Nanobody design against phytanoyl-CoA dioxygenase

Target, phytanoyl-CoA dioxygenase from Rhodococcus opacus: MQISNLLVKEPAGAGRHSEPTVYHQDFPWLPMDRSAMLTFWVALAPVTAEMGSLRFFDKSNALGLLGRSFVTDGDDIPTQHAWLTDQPVVGGYDLSPGDATVHHALTVHGAPKNSSSTARLSFTATYFDANALYTGAPYSQTDQLSQKLEVNRPFEHPAYPIVGSEETR

Starting nanobody binder (numbered sequentially, not by an antibody scheme): DVQLVESGGGVVQPGGSLRLSCVASGYTLSGSLTGWYRQAPGKEREKVAHIERYGDIYYADSAKGRFTISRDESKNTVYLQMNSLRPEDTAAYYCRAWDYKDLEPYWGQGTLVTVSS

Computed backbone of the complex, before any changes:
Amino acid sequence: MQISNLLVKEPAGAGRHSEPTVYHQDFPWLPMDRSAMLTFWVALAPVTAEMGSLRFFDKSNALGLLGRSFVTDGDDIPTQHAWLTDQPVVGGYDLSPGDATVHHALTVHGAPKNSSSTARLSFTATYFDANALYTGAPYSQTDQLSQKLEVNRPFEHPAYPIVGSEETR
Amino acid sequence: DVQLVESGGGVVQPGGSLRLSCVASGYTLSGSLTGWYRQAPGKEREKVAHIERYGDIYYADSAKGRFTISRDESKNTVYLQMNSLRPEDTAAYYCRAWDYKDLEPYWGQGTLVTVSS
């Protein structure tokens, strides 16, 4: 099952699209019954660390669900879990166009502001378990298609194609 | 720009006391994770104490019962009161603040504490 998004981060001070993305996990934002999900974050143009390429708490996908971010100011996961601030952070890579990072739904990750003069251009390709069930939990306003899904049923809709199946037709 | 400036370090005899201060500028310490770390010569930097967003306090085992961390929101300052000092407390002491917007800690430049006869 697959979802894609185009992402643009403007230079710092350019308005609402230039802000940092606080450390969070993706899973709390998804109305599915399991964390079996991978996100490929793909550079569309050269991305430097100064432009705010992704940062990850190393191996944090093994820590389970650590709460929910983006509710109030200062609600990032490390602020709620102070011990995490002493753990290794990886990422901040320089990427060529077409290079990608991959992270799990429970990986704690974020991105600093874009401190360069150039917009950061990327997209995400997210893949989740074809057997995942829709939970009916609140979902982001960008998921209009989830309104056609039934609770405790698979994500069966043309917007969520199954990939890697030998019987794909 | 965010700046953290420590003060109050110095030379003191064993059993003495020092109060360290860390003043923040360009950053509000109230409601943030702030703390003290130290690094002795030839050793790795270690946490001494911190205050969490909602006021919960942590002390490392080496600091419990002797050191007290506090925060004065009106002065944008965090303190470390160090009592019953020992030679093994000799280190550079660093203030640290976690900035959720920049996804990284900010560090002060450090203040030296020397405990010797």

All structures and changes in binding were predicted by computation, and none was checked by measurement.

Step 1. Arg96→Gln/Lys101→Met was computed against the reference (the best design so far, here the starting one), and the outcome was strongly negative for binding. The variant could not be placed on the target with confidence. In the reference, binder Arg96 in CDR3 formed a salt bridge with target Asp86 and hydrogen-bonded to the side chain and backbone of target Thr85, while binder Lys101 only grazed target Pro20. Neutral glutamine cannot form that bridge, making Arg96→Gln the likelier cause.

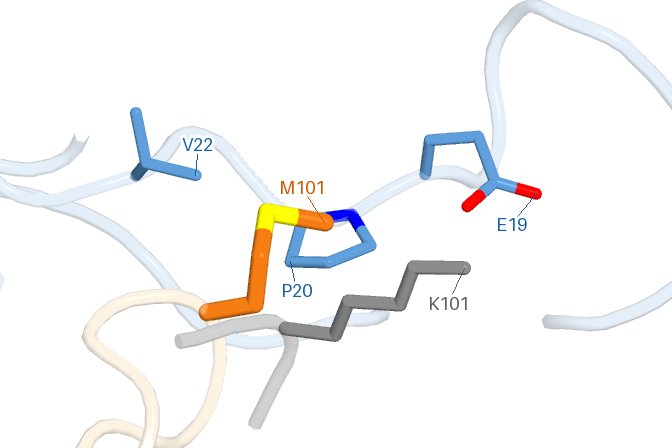
Lys101→Met overlaid on the reference pose near target Glu19, Pro20 and Val22, with the old side chain gray, the new one orange and target residues blue. Dashes in these pictures mark polar contacts in a single prediction; the text counts only contacts that most of the models share.

Step 2. Once Arg53→Lys/Trp98→Phe was considered, binding was expected to stay about level with the reference, which was retained. In CDR2, Lys53 kept the arginine's contact with target Thr79 but lost target Gly74 and a hydrogen bond to the target Asp73 backbone. In CDR3, Phe98 lay against target Tyr23, Pro78 and Thr85, as tryptophan had. Binder Tyr100 left target Val22, while binder Tyr54 gained contact with target Asp75 and Thr79, hydrogen-bonding to the aspartate. Gains and losses may have cancelled.

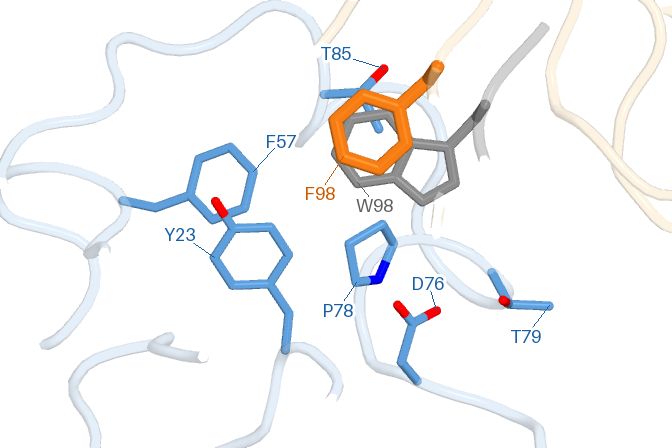
Trp98→Phe with target Tyr23, Pro78 and Thr85.

Step 3. The predicted affinity conferred by Glu52→Asp/Trp98→Phe trailed that of the reference. Phe98 again kept the tryptophan's contacts. In CDR2, Glu52 had rested against Ala82 on a target helix, whereas the shorter Asp52 merely brushed target Thr79. Lost reach at position 52 was a plausible explanation, although Lys53 could have masked a cost of Phe98 in step 2.

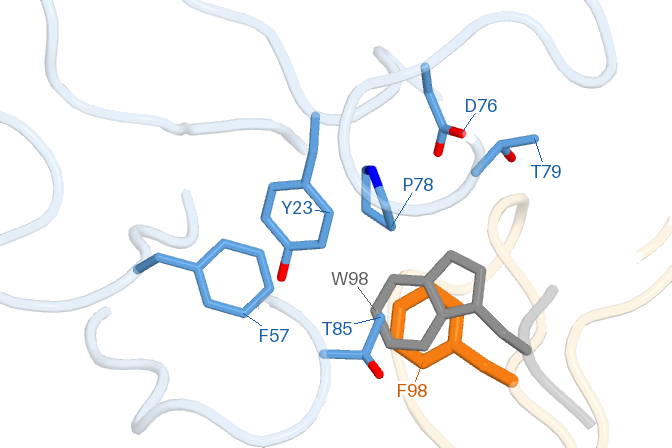
Trp98→Phe among target Tyr23, Phe57, Pro78 and Thr85.

Step 4. With Tyr100→Trp/Leu103→Phe in CDR3, the modelled binder appeared to underperform the reference, and its pose shifted. Tyr100 had lain along target loop residues Val22, Asp73, Gly74 and Asp76; Trp100 instead met target Trp29, Leu30 and Tyr139. Leu103 had nestled against target Tyr23, Gly110, Ala111 and Pro112; Phe103 met target Thr21, His24 and Asp26. One or both larger side chains may have fitted the original site poorly.

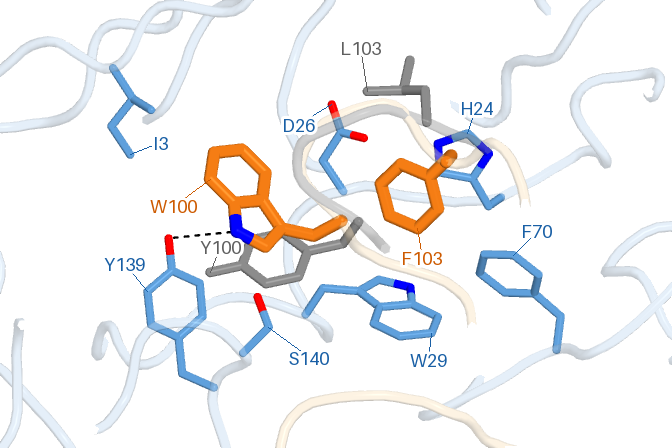
Tyr100→Trp/Leu103→Phe, with the reference binder overlaid on the variant's pose, near target His24, Asp26, Trp29 and Tyr139.

Step 5. Computing Arg96→Tyr/Tyr100→Phe against the reference gave a strongly negative outcome for binding, with no reliable pose. Phenylalanine at position 100 removed only a hydroxyl, whereas tyrosine at position 96 removed the charge that had paired with target Asp86. As in step 1, suspicion fell on the loss of Arg96, though it was not tested alone.

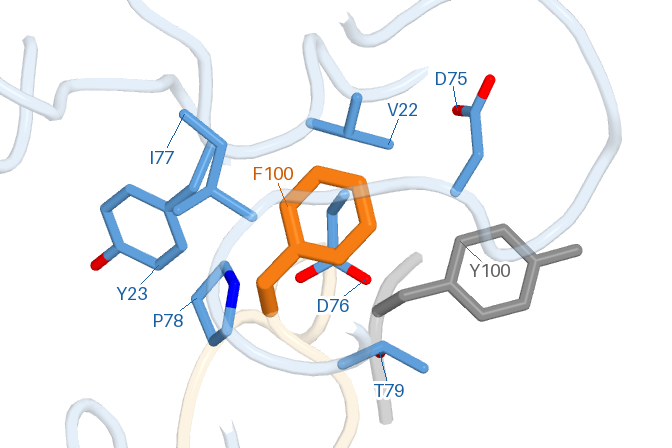
Tyr100→Phe overlaid on the reference pose near target Val22, Asp75 and Asp76.

Step 6. For the CDR2 variant Arg53→Tyr/Tyr54→Asn, binding was expected to fall far below the reference. No dependable complex emerged. Arg53 had reached target Asp73, Gly74 and Thr79, while Tyr54 had only skimmed target Gln80. The target loop from Asp73 to Asp76 is acidic, so it may have suited a flexible, positive side chain better than a neutral ring. A cost from Asn54 was also possible.

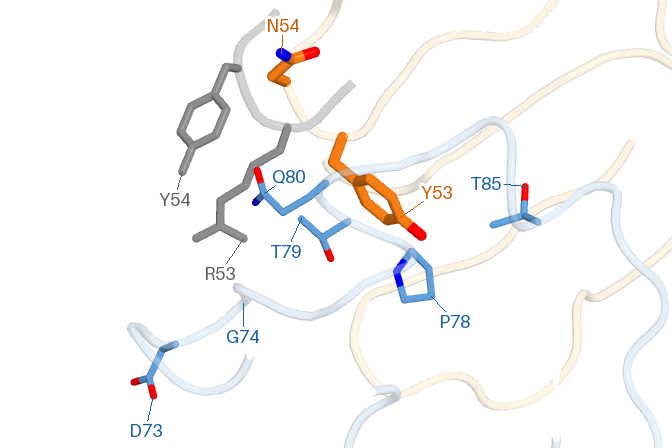
Arg53→Tyr/Tyr54→Asn with target Asp73, Gly74, Thr79 and Gln80.

Step 7. The affinity predicted for Arg53→Val/Leu103→Val lagged far behind that of the reference, and the binder's placement was uncertain. Valine at position 53 had neither the charge nor the side-chain hydrogen-bond donors that arginine had offered the acidic target loop. At position 103 it remained nonpolar but had less reach toward target Tyr23 and Gly110 to Pro112. Either change could have been responsible.

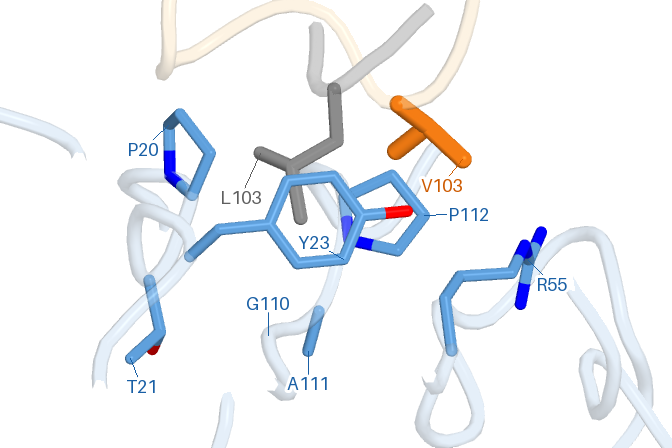
Leu103→Val overlaid on the reference pose near target Tyr23, Gly110, Ala111 and Pro112.

Step 8. With Leu33→Phe/Leu103→Met in place, the binder was predicted to underperform the reference badly, again without a trustworthy pose. Leu33 in CDR1 had sat against target helix residues Ala82 and Thr85, and Leu103 against the patch around target Tyr23. Both replacements were hydrophobic, suggesting that shape mattered at one or both sites.

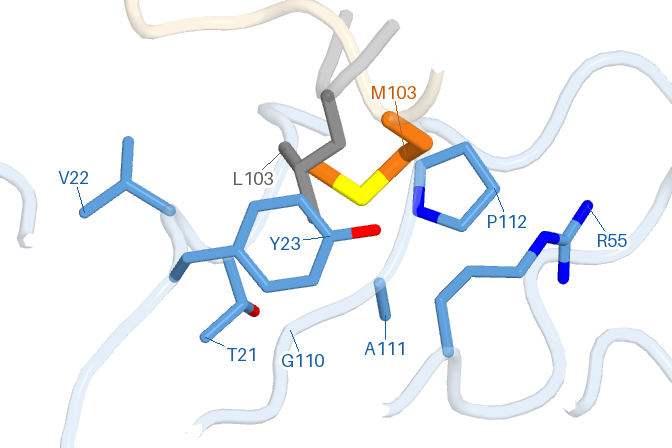
Leu103→Met with target Tyr23, Gly110, Ala111 and Pro112.

Step 9. Glu52→Gln/Ile57→Thr, both in CDR2, was computed against the reference and came out positive for binding. Gln52 kept the contact with target Ala82, and position 57 had no persistent target contact before or after. Binder Tyr100 gained target Asp75, and binder Lys101 gained target Val22 and a backbone hydrogen bond to target Asp76, while binder Arg53 left target Thr79. Glutamine preserved glutamate's length without its charge, which may have helped on this acidic surface, but the two mutations were not separated. Both were carried forward in the new reference.

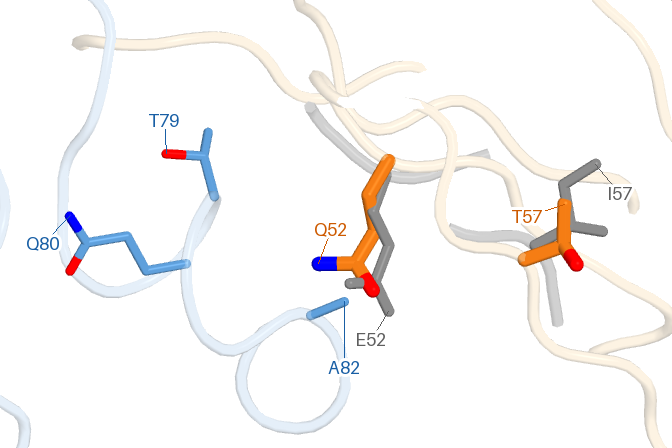
Glu52→Gln/Ile57→Thr with target Thr79, Gln80 and Ala82.

Step 10. Once Arg53→Lys/Tyr100→Glu/Pro105→Ala was considered, binding was expected to increase relative to the reference. Arg53 had hydrogen-bonded to the target Gly74 backbone; Lys53 instead formed a salt bridge with target Asp75 and touched target Thr79. Binder Tyr54 also hydrogen-bonded to that aspartate, and binder Gln52 to the Thr79 backbone. Tyr100 had covered target Gly74 to Asp76; Glu100 lay against Asp76 and hydrogen-bonded to its backbone, despite bringing negative charge close to both aspartates. Position 105 in CDR3 stayed clear of the target. Binder Lys101 lost its recent gains, and binder Leu103 lost a backbone hydrogen bond to target Tyr23. The new polar contacts may have outweighed these costs, but Lys53 had brought no net gain in step 2 and could not be credited alone. All three mutations entered the new reference.

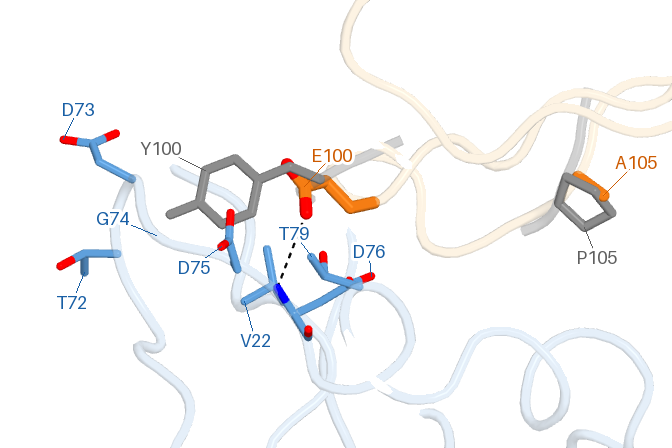
Tyr100→Glu/Pro105→Ala with target Gly74, Asp75 and Asp76.

Step 11. The computed affinity of Leu33→Tyr/Glu100→Tyr fell far short of that of the reference. Tyr33 kept target Ala82 but lost target Thr85. Tyr100 regained its starting contacts, and binder Lys53 hydrogen-bonded to the target Asp73 backbone. However, binder Gln52 lost its hydrogen bond to target Thr79, and binder Tyr54 no longer lay against target Asp75 and Thr79. Since earlier references had tolerated Tyr100, the ring at position 33 was the stronger suspect, in keeping with step 8.

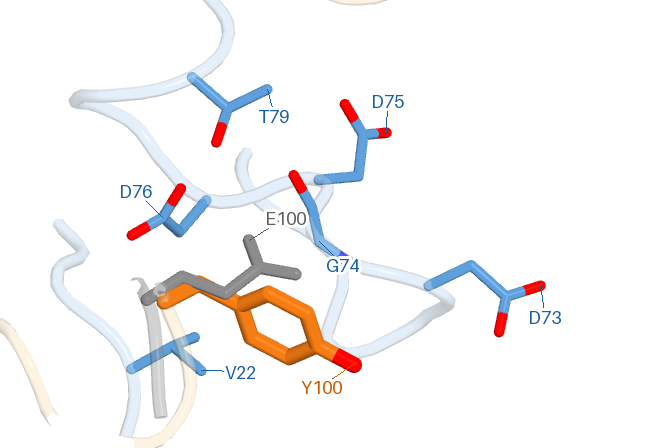
Glu100→Tyr with target Val22, Asp73, Gly74 and Asp76.

Step 12. With Gln52→Lys/Lys101→Arg/Leu103→Ile in place, the modelled binder appeared far weaker than the reference. Lys52 hydrogen-bonded to the target Gln80 backbone, giving up target Thr79 and Ala82. Arg101 made only glancing contact with target Pro20, where lysine had rested. Ile103 kept target Tyr23 and Ala111 but exchanged Gly110 for Arg55 and Pro112. Binder Leu33 lost target Thr85, and binder Lys53 lost target Thr79 and its salt bridge to Asp75. Disruption of CDR2 may have driven the drop, despite the added positive charge near an acidic surface.

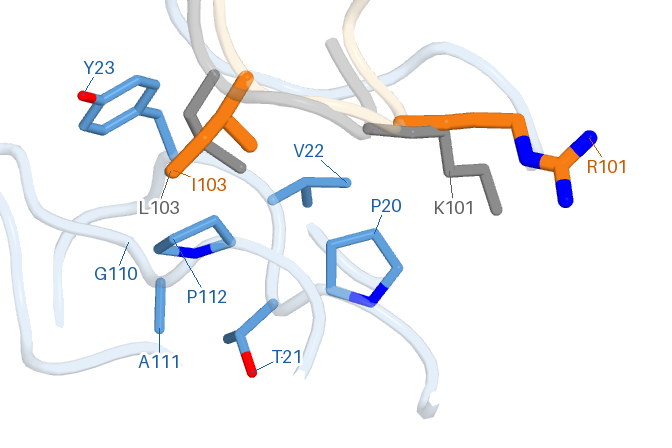
Lys101→Arg/Leu103→Ile with target Pro20, Tyr23, Ala111 and Pro112.

Step 13. His50→Tyr/Lys53→Arg was computed against the reference, with a strongly negative outcome for binding. Tyr50 in CDR2 touched target Ala82, as histidine had, and Arg53 kept target Thr79 but not the salt bridge to target Asp75. Binder Glu100 gained target Val22, but binder Leu33 lost target Thr85, and binder Gln52 lost target Thr79 and Ala82. The larger ring may have displaced its neighbors from the helix, compounding the loss of the bridge.

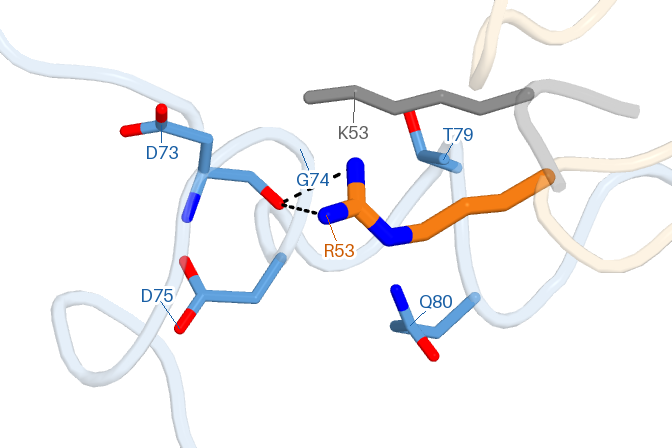
Lys53→Arg with target Asp73, Asp75 and Thr79.

Step 14. For Tyr54→Asn/Glu104→Asp, binding was expected to decrease relative to the reference. Tyr54 had hydrogen-bonded to target Asp75 and lain against it and Thr79; Asn54 made no lasting contact. In CDR3, Glu104 had formed a salt bridge with target Arg55, which Asp104 scarcely reached. Hydrogen bonds from binder Gln52 to the target Thr79 backbone and from the binder Asp102 backbone to target Arg55 also disappeared. Both replacements were probably too short for their partners.

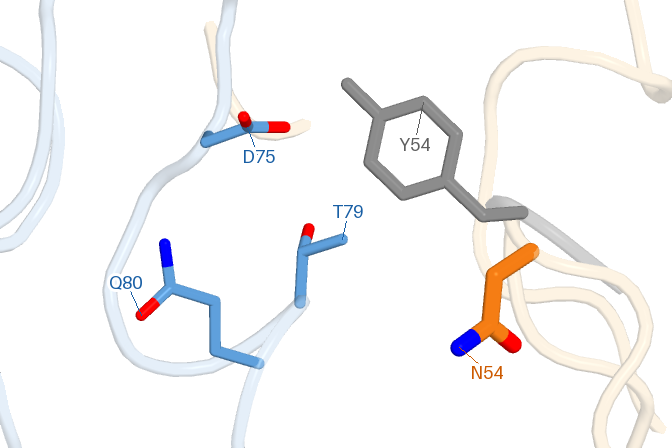
Tyr54→Asn with target Asp75, Thr79 and Gln80.

Step 15. The predicted affinity conferred by Tyr54→Ile/Arg96→Asn trailed that of the reference by a wide margin, and no credible pose was found. Isoleucine lacked the hydroxyl that Tyr54 had offered target Asp75, and asparagine lacked the charge and length with which Arg96 had engaged target Thr85 and Asp86. As with the other Arg96 replacements, an accompanying mutation left the cause unresolved.

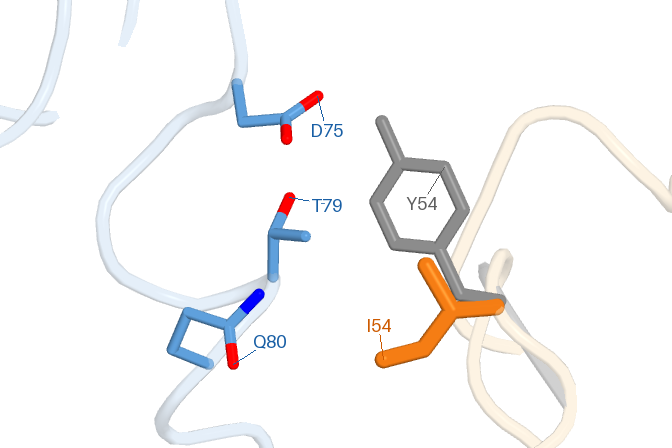
Tyr54→Ile overlaid on the reference pose near target Asp75, Thr79 and Gln80.

The best design was that of step 10, carrying Glu52→Gln/Arg53→Lys/Ile57→Thr/Tyr100→Glu/Pro105→Ala. It was predicted to bind far better than the starting design, with moderate confidence in the modelled interface.

Final binder: DVQLVESGGGVVQPGGSLRLSCVASGYTLSGSLTGWYRQAPGKEREKVAHIQKYGDTYYADSAKGRFTISRDESKNTVYLQMNSLRPEDTAAYYCRAWDEKDLEAYWGQGTLVTVSS

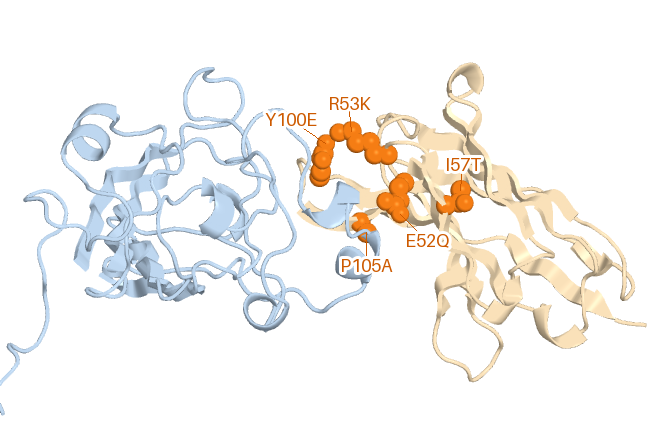
The whole final complex, with the target pale blue, the binder pale orange and side chains that differ from the start shown as orange spheres.

The predictions favored a binder that met the target's aspartates with positive charges and hydrogen-bond donors. Target Asp86 paired with binder Arg96 and with framework residues Lys47 and Tyr37, and every variant lacking Arg96 lost a reliable pose. Target Asp75 was served by binder Lys53 and Tyr54. Negative charge had a place at binder Glu104, which was long enough to reach target Arg55. Binder Glu100 was accommodated beside target Asp76, but its individual benefit was not established.

The preferred designs also fitted the target's uncharged patches closely. Binder Leu33, His50 and Gln52 gathered around target Ala82, with Gln52 also bonding to the Thr79 backbone. An aromatic ring at binder position 98 covered target Tyr23, Pro78 and Thr85, and binder Leu103 lay against target Tyr23, Gly110 and Ala111. Because mutations always came in combination, these preferences remained inferences. On that basis, the predictions argued against replacing Arg96 or Leu103, placing larger rings at 33 or 50, using aspartate or lysine at 52, removing the positive charge at 53, and shortening the side chains at 54 or 104.